# Designing a nanobody against a Bacillus YopX family protein

The target is a YopX family protein from Bacillus, or possibly one domain of it: GKGMREIKLRAWDNVENKMLYLGEEEDIIFSFDGSSIIATDIREDDPNFQTLHHLVYMQYTGLKDSGGVDIYEGDVVKITSTYSGYEKATVKYEESLASFVFEKGEDQGYSRIDASFKGIKVIGNIHQKLEPLTEKQ

The starting nanobody, numbered sequentially along the chain like the target, is: QVQLVESGGGLVRPGGSLRLSCAASGSISSLHAMGWYRQAPGKQRELVARIYSSGNTTYADSVKGRFTISRDNAKNAVYLQMNSLKPEDTAVYYCNAIDVSYGIKRYWGQGTQVTVSS

Modelled complex:
Amino acid sequence: GKGMREIKLRAWDNVENKMLYLGEEEDIIFSFDGSSIIATDIREDDPNFQTLHHLVYMQYTGLKDSGGVDIYEGDVVKITSTYSGYEKATVKYEESLASFVFEKGEDQGYSRIDASFKGIKVIGNIHQKLEPLTEKQ
Amino acid sequence: QVQLVESGGGLVRPGGSLRLSCAASGSISSLHAMGWYRQAPGKQRELVARIYSSGNTTYADSVKGRFTISRDNAKNAVYLQMNSLKPEDTAVYYCNAIDVSYGIKRYWGQGTQVTVSS
């Protein structure tokens, strides 16, 4: 292949209640200082460029759901089971595994994410109100 | 370094039109955005219109439908067509450009006076 995995990020703006996708925004310029992402709002008049300190960054996992939608950290997904209908999980980076996992609830454990999962559908994310299309069958 | 030179200001009667031009020169890569701000006596400088290299535009509510911003990327120039001018549009108009190629840099022109008076 090309030899480089795709690196993508999004950011939740909890002041404007808006999801920002890095590289797609014209009013917020993202840069990297070697350790941190710096977000600069260029809408303001000079000298008052504002660095935005409230953004919450989420990584692309490298995997897409069954409909071709990119799966990001913080997404809420529905996972189809052959015997139990649908399970809901949150996509999380688990440091102890150095990997992204499906976290199924406070007491329910987690599963490492890989391409063997079928029937995954992104239905929302932890920052936006979730109104699942189907909660039970 | 980028220098911005405005032209096209002047005196016009209410209801009239003016076209402002601004050309960027100097050590220029592709400018991310260009636009116009204005400042009336005793007031803060305010955005009038901005156009991005994509062609997307933003206008102040007070000028929507009357002013049109356009851009010539090959010339690094921006234009503001101002129609149906009102006395409230009287101000010094400043060209603005934003370059993001090597950090974020904002440039201002010296301004051009627009006066709308009967």

All structures and binding outcomes here are computed predictions, not measurements.

## Variant 1: Arg50 to Glu, Val100 to Arg, Ile104 to Leu

With these mutations, the binder is predicted to be far looser than the starting sequence, our initial working design. The binder's Arg50, in CDR2, originally grazes the target's Asp27, Ile42 and Arg43. In CDR3, Val100 rests on the target's Ile29, and Ile104 lies against Ile29, Thr40, Ile42 and Phe49.

The variant has no reliable docked structure, so its new contacts are unknown. An acid near the target's Asp27 and a charge on a hydrophobic patch are both plausible liabilities. The working design stays.

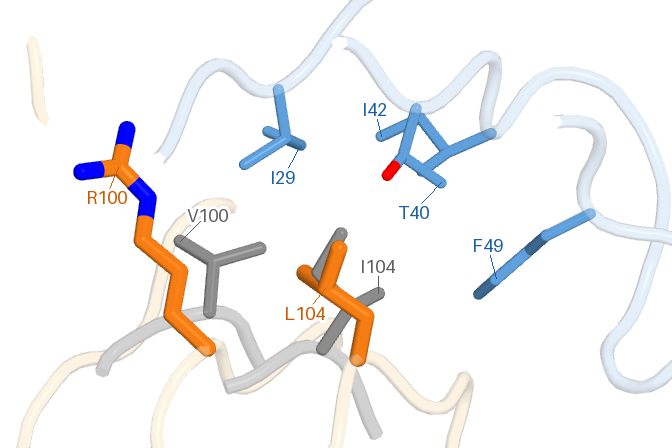
Ile104 to Leu and Val100 to Arg beside the target's Ile29, Thr40, Ile42 and Phe49, with old side chains gray, new ones orange and target residues blue. In every panel, a dashed line is a polar contact in that particular model; some don't hold up in repeat predictions, and the text doesn't count them.

## Variant 2: Tyr52 to Phe, Ser54 to Tyr, Asn56 to Gln

For this set, predicted binding is much lower. All three original CDR2 residues make hydrogen bonds with the target: Tyr52 with Asp27, and Ser54 and Asn56 with Glu26. Tyr52 and Asn56 also lean on Glu26.

No convincing placement emerges for the variant. Phe lacks the hydroxyl of Tyr, and the other replacements are longer, so they may miss their acidic partner. None is kept.

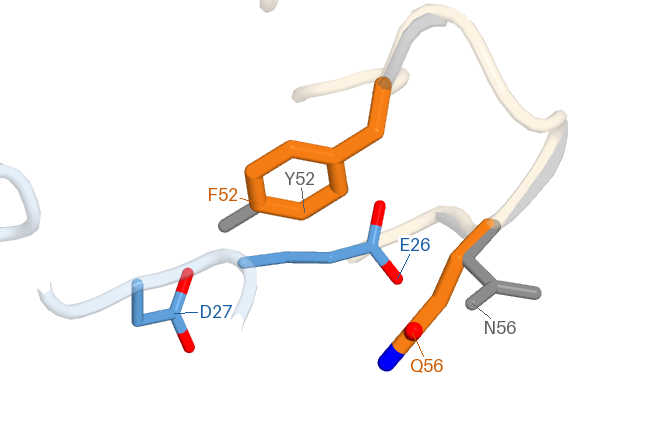
Tyr52 to Phe and Asn56 to Gln near the target's Glu26 and Asp27, with the variant laid onto the earlier design's pose.

## Variant 3: Ile98 to Trp, Val100 to Ala, Ile104 to Arg

This variant probably binds far worse, according to the model. In the working design, the binder's Ile98 touches the target's Ile42, while Val100 and Ile104 cover the neighboring patch around Ile29.

The variant's position on the target is uncertain. A bulky Trp may crowd this surface, and Arg104 would bring charge where nonpolar contact existed, but we cannot separate the effects. The set is dropped.

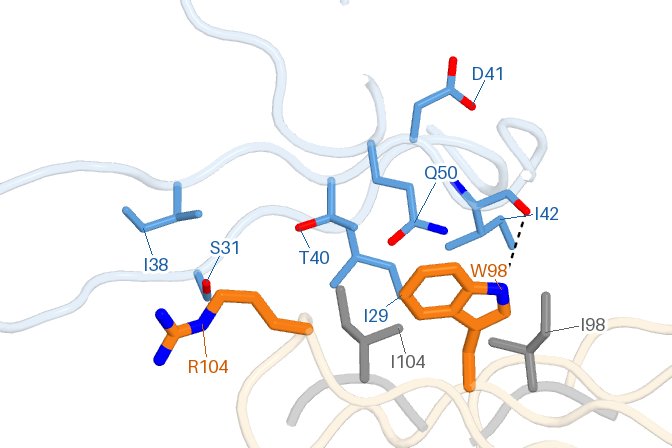
Ile104 to Arg and Ile98 to Trp with nearby target residues, including Ile29, Thr40 and Ile42.

## Variant 4: Asn56 to Arg, Val100 to Ala, Ile104 to Val

As far as predicted binding goes, this combination is beneficial. Where the binder's Asn56 hydrogen-bonds to the target's Glu26, Arg56 forms salt bridges with both Glu26 and Asp27. A long, positive side chain suits this acidic loop. The smaller Ala100 still reaches the target's Ile29, and Val104 retains Ile29, Thr40 and Phe49 while giving up Ile42.

Elsewhere, the binder's Leu47 meets the target's Asp45, and Arg50 gains a hydrogen bond to the backbone of Ile42. The binder's Arg106 loses its bond to the target backbone at Glu44 and gains one at Pro47. No single mutation can take the credit, and all three enter the working design.

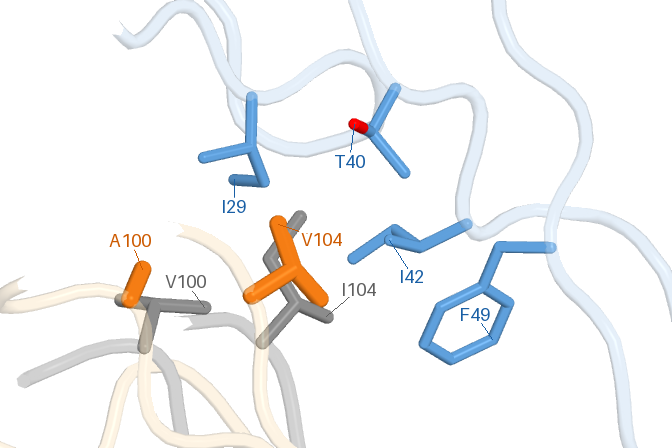
Ile104 to Val and Val100 to Ala beside the target's Ile29, Thr40, Ile42 and Phe49.

## Variant 5: Arg50 to Ile, Ser54 to Asp, Arg106 to Asn

According to the prediction, these mutations make the binder much worse at holding the target. Each original residue hydrogen-bonds to the target: Arg50 to the backbone of Ile42, Ser54 to Glu26, and Arg106 to the backbone of Asp46 and Pro47.

The model cannot settle on a complex. Ile has no side-chain donor, Asp54 would face a like charge, and Asn may be too short to reach. We keep the working design.

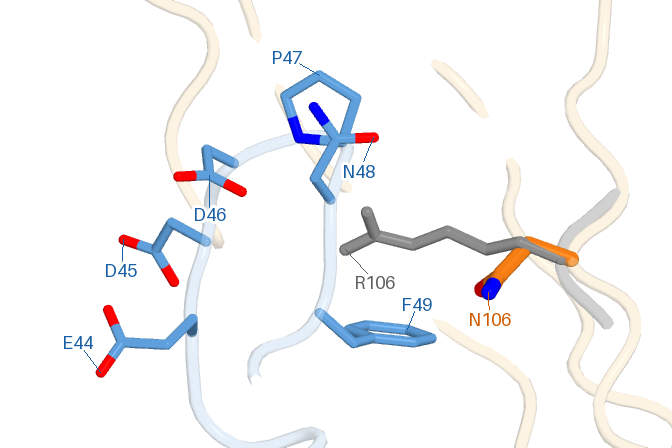
Arg106 to Asn near the target loop from Glu44 to Phe49, with the variant laid onto the earlier design's pose.

## Variant 6: Arg106 to Gln

Compared with the working design, Arg106 to Gln is computed to be positive for binding. At this CDR3 position, Gln keeps the hydrogen bond to the target's Pro47 backbone and the contact with Phe49. It gives up the bond to Asp46 and the packing against Pro47.

The binder's framework now engages that loop differently: Tyr37 and Trp108 press against the target's Pro47, and Leu47 makes a backbone-to-backbone hydrogen bond with Asp45. Perhaps Gln is long enough to keep its bond yet compact enough to let the loop settle against the framework. The mutation is carried forward.

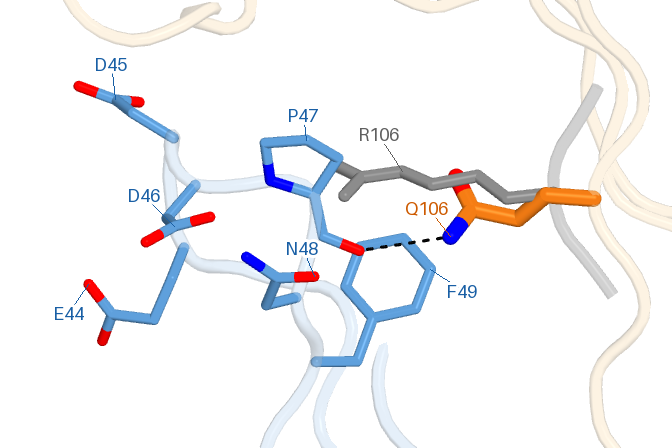
Arg106 to Gln beside the target loop containing Asp46, Pro47 and Phe49.

## Variant 7: Arg50 to Lys, Arg56 to Thr, Ala100 to Thr

This binder is predicted to be looser than the working design. Its Lys50 preserves the bond to the target's Ile42 backbone, and Thr100 still touches Ile29. Thr56, however, offers only a hydrogen bond to the target's Glu26 in place of the salt bridges.

A close approach of like charges, between the binder's Glu46 and the target's Asp45, also disappears, which ought to help. The lost salt bridges may contribute to the decline, but the other mutations could matter as much. None is retained.

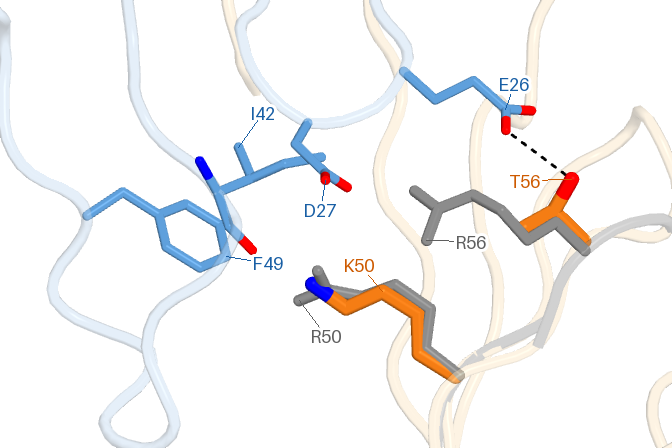
Arg56 to Thr and Arg50 to Lys with the target's Glu26, Asp27, Ile42 and Phe49.

## Variant 8: Ser29 to Ala

For Ser29 to Ala, predicted binding holds steady. This CDR1 position makes no lasting contact with the target as either residue, so removing the hydroxyl plausibly costs little. The working design is unchanged.

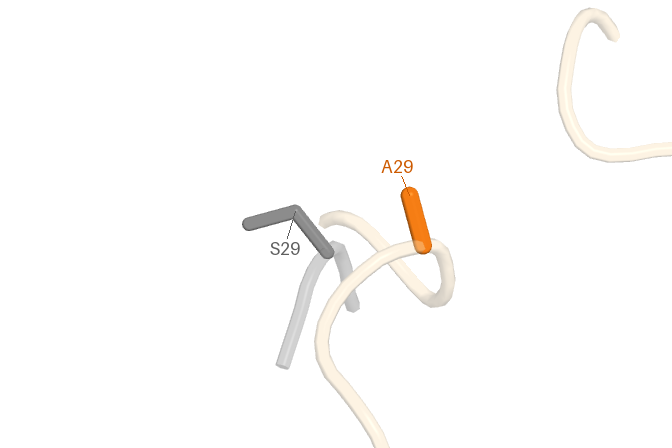
Ser29 to Ala, with no target residue close enough to draw.

## Variant 9: Arg50 to Trp, Ala100 to Ser, Gln106 to Met

The model suggests that this variant binds far worse. Before mutation, the binder's Arg50 and Gln106 bond to the target backbone at Ile42 and Pro47, and Ala100 sits on Ile29.

No trustworthy arrangement is found afterward. Rigid Trp is a poor mimic of Arg, Met cannot donate the bond that Gln does, and Ser adds polarity at a nonpolar contact. Any of these could be responsible, and we discard the set.

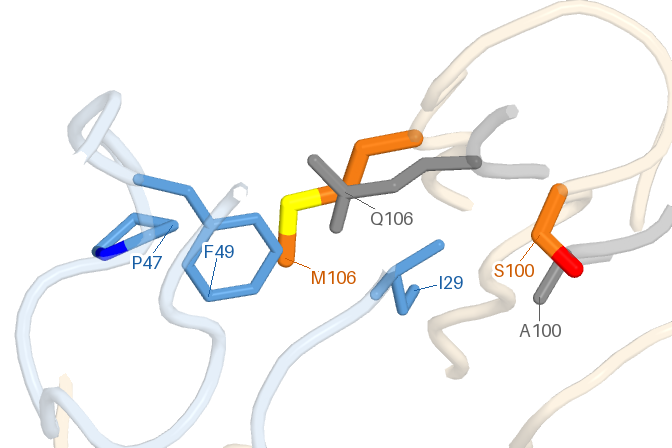
Gln106 to Met and Ala100 to Ser near the target's Ile29, Pro47 and Phe49.

## Variant 10: Ser53 to Asn

In terms of modelled binding, Ser53 to Asn is neutral. Although the binder's neighboring Tyr52 and Ser54 both engage the target, neither Ser nor Asn here does so consistently. Belonging to a CDR does not guarantee a role at the interface. Ser53 stays.

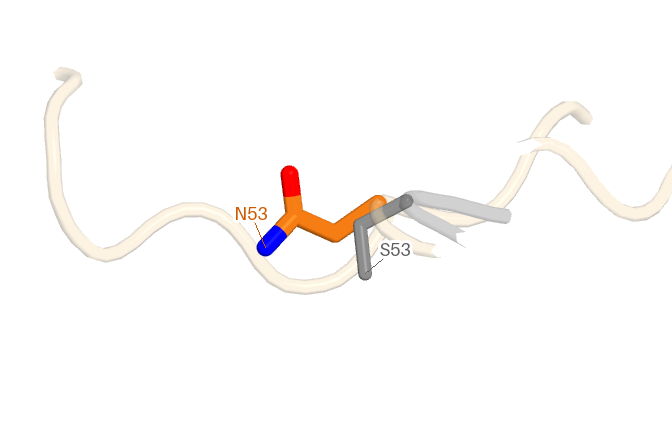
Ser53 to Asn, with no target residue near enough to be shown.

## Variant 11: Ser29 to Phe, Arg56 to Ser, Val104 to Ile

The prediction makes this binder no better or worse at holding the target. Its Phe29 stays off the interface, and Ile104 touches the same target residues as Val: Ile29, Thr40 and Phe49. Ser56 trades the salt bridges for a hydrogen bond to the target's Glu26, while Arg50 gains packing against Ile42.

The salt bridges therefore seem dispensable in this setting, possibly because packing compensates. That cautions against blaming variant 7 on position 56 alone. The working design stands.

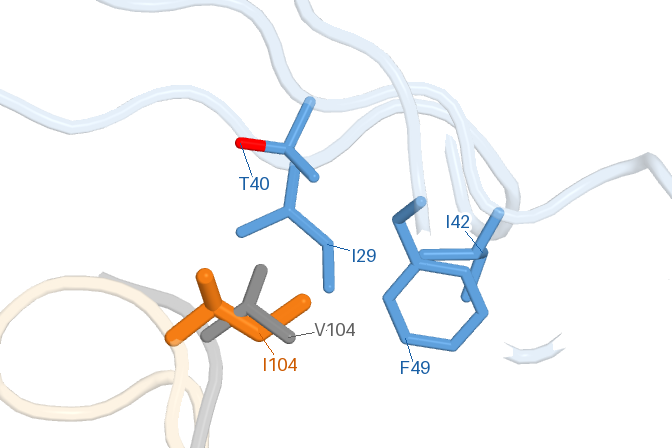
Val104 to Ile beside the target's Ile29, Thr40, Ile42 and Phe49.

## Variant 12: Tyr102 to Glu

Against the working design, the computed effect of Tyr102 to Glu on binding is flat. Neither side chain at this CDR3 position holds a contact with the target, which may explain why an added negative charge is tolerated despite the acidic binding site. Tyr102 remains.

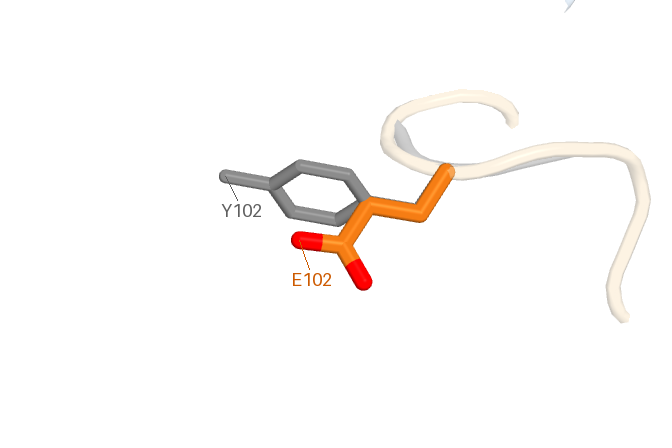
Tyr102 to Glu, with no target residue within drawing range.

## Variant 13: His32 to Tyr, Tyr52 to Ala, Ser54 to Arg

This binder is expected to be far looser than the working design. In CDR1, Tyr32 keeps the packing of His against the target's Glu26 and Ile29, and bonds to the backbone of Glu25 as well as Glu26. Ala52 loses the bond to the target's Asp27 and only brushes Glu26. Arg54 lies against Glu26, but its hydrogen bond moves to the target's Gly23 backbone.

The binder's Arg50 and Arg56 gain some packing, and its Glu46 no longer sits close to the target's Asp45. The lost bonds to the acidic side chains plausibly outweigh these gains. The mutations are dropped.

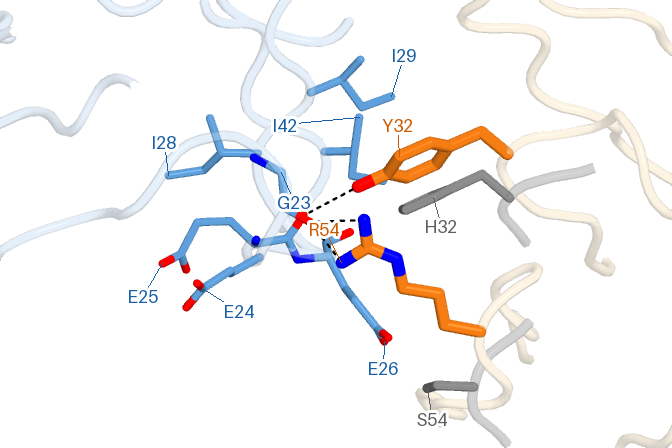
His32 to Tyr and Ser54 to Arg with target residues including Gly23, Glu25, Glu26 and Ile29.

## Variant 14: His32 to Gln, Tyr52 to Phe, Ala100 to Tyr

For this combination, computed binding is much lower. The binder's Gln32 loses the hold that His has on the target's Glu26 and Ile29. Phe52 lies against the target's Glu26 and Ile42 but cannot hydrogen-bond to Asp27, and Tyr100 touches Ile29 just as Ala does.

Every variant that removes the Tyr52 hydroxyl fares badly, which suggests that it matters, although it never changes alone. We keep the working design.

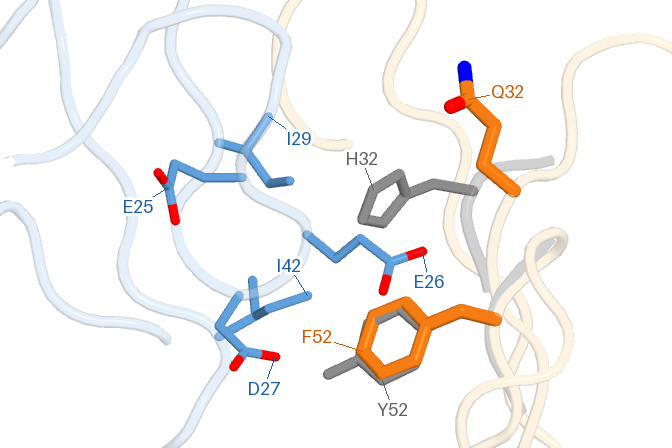
Tyr52 to Phe and His32 to Gln with target residues including Glu26, Asp27, Ile29 and Ile42.

## Variant 15: Ser29 to Ala, Thr57 to Leu, Thr58 to Lys

This variant probably binds better, according to the model. None of the original residues has a persistent target contact, and neither does Ala29 or Leu57. Lys58, in CDR2, reaches the backbone of the target's Arg43 and makes a new hydrogen bond.

Since Ser29 to Ala is neutral alone, the long donor side chain of Lys is the likeliest explanation, though an indirect effect of Leu57 remains possible. All three are carried forward.

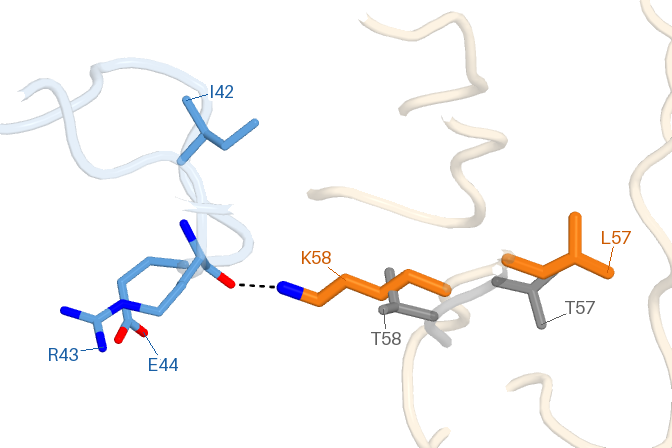
Thr58 to Lys and Thr57 to Leu near the target's Ile42, Arg43 and Glu44.

## The final design

Variant 15 is the best overall: QVQLVESGGGLVRPGGSLRLSCAASGSIASLHAMGWYRQAPGKQRELVARIYSSGRLKYADSVKGRFTISRDNAKNAVYLQMNSLKPEDTAVYYCNAIDASYGVKQYWGQGTQVTVSS

It differs from the start at Ala29, Arg56, Leu57, Lys58, Ala100, Val104 and Gln106. Its predicted binding is far better, and the modelled interface is moderately confident.

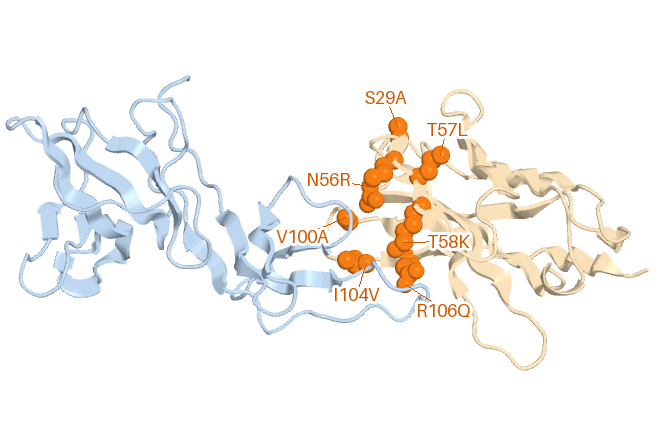
The final complex, with the target pale blue, the binder pale orange and side chains that differ from the start as orange spheres.

## What this target wants from a binder

At the target's acidic Glu26 and Asp27, the predictions favor hydrogen-bond donors: His32, Tyr52, Ser54 and Arg56 on the binder, with Ser a possible alternative at 56. They also favor long, basic side chains, Arg50 and Lys58, reaching the target backbone at Ile42 and Arg43.

On the target's Ile29, Thr40 and Phe49, the predictions favor modest nonpolar side chains: the binder's Ile98, Ala100, and Val or Ile at 104. At the target's Pro47, they prefer Gln106 to Arg, with the framework's Tyr37, Arg45 and Trp108 packed alongside and Leu47 bonded to the backbone of Asp45.

The predictions argue against acids at binder positions 50 and 54, bulk or charge on the hydrophobic patch, and loss of the Tyr52 hydroxyl, though these warnings all come from combined mutations. The substitutions tried alone at binder positions 29, 53 and 102 make little predicted difference.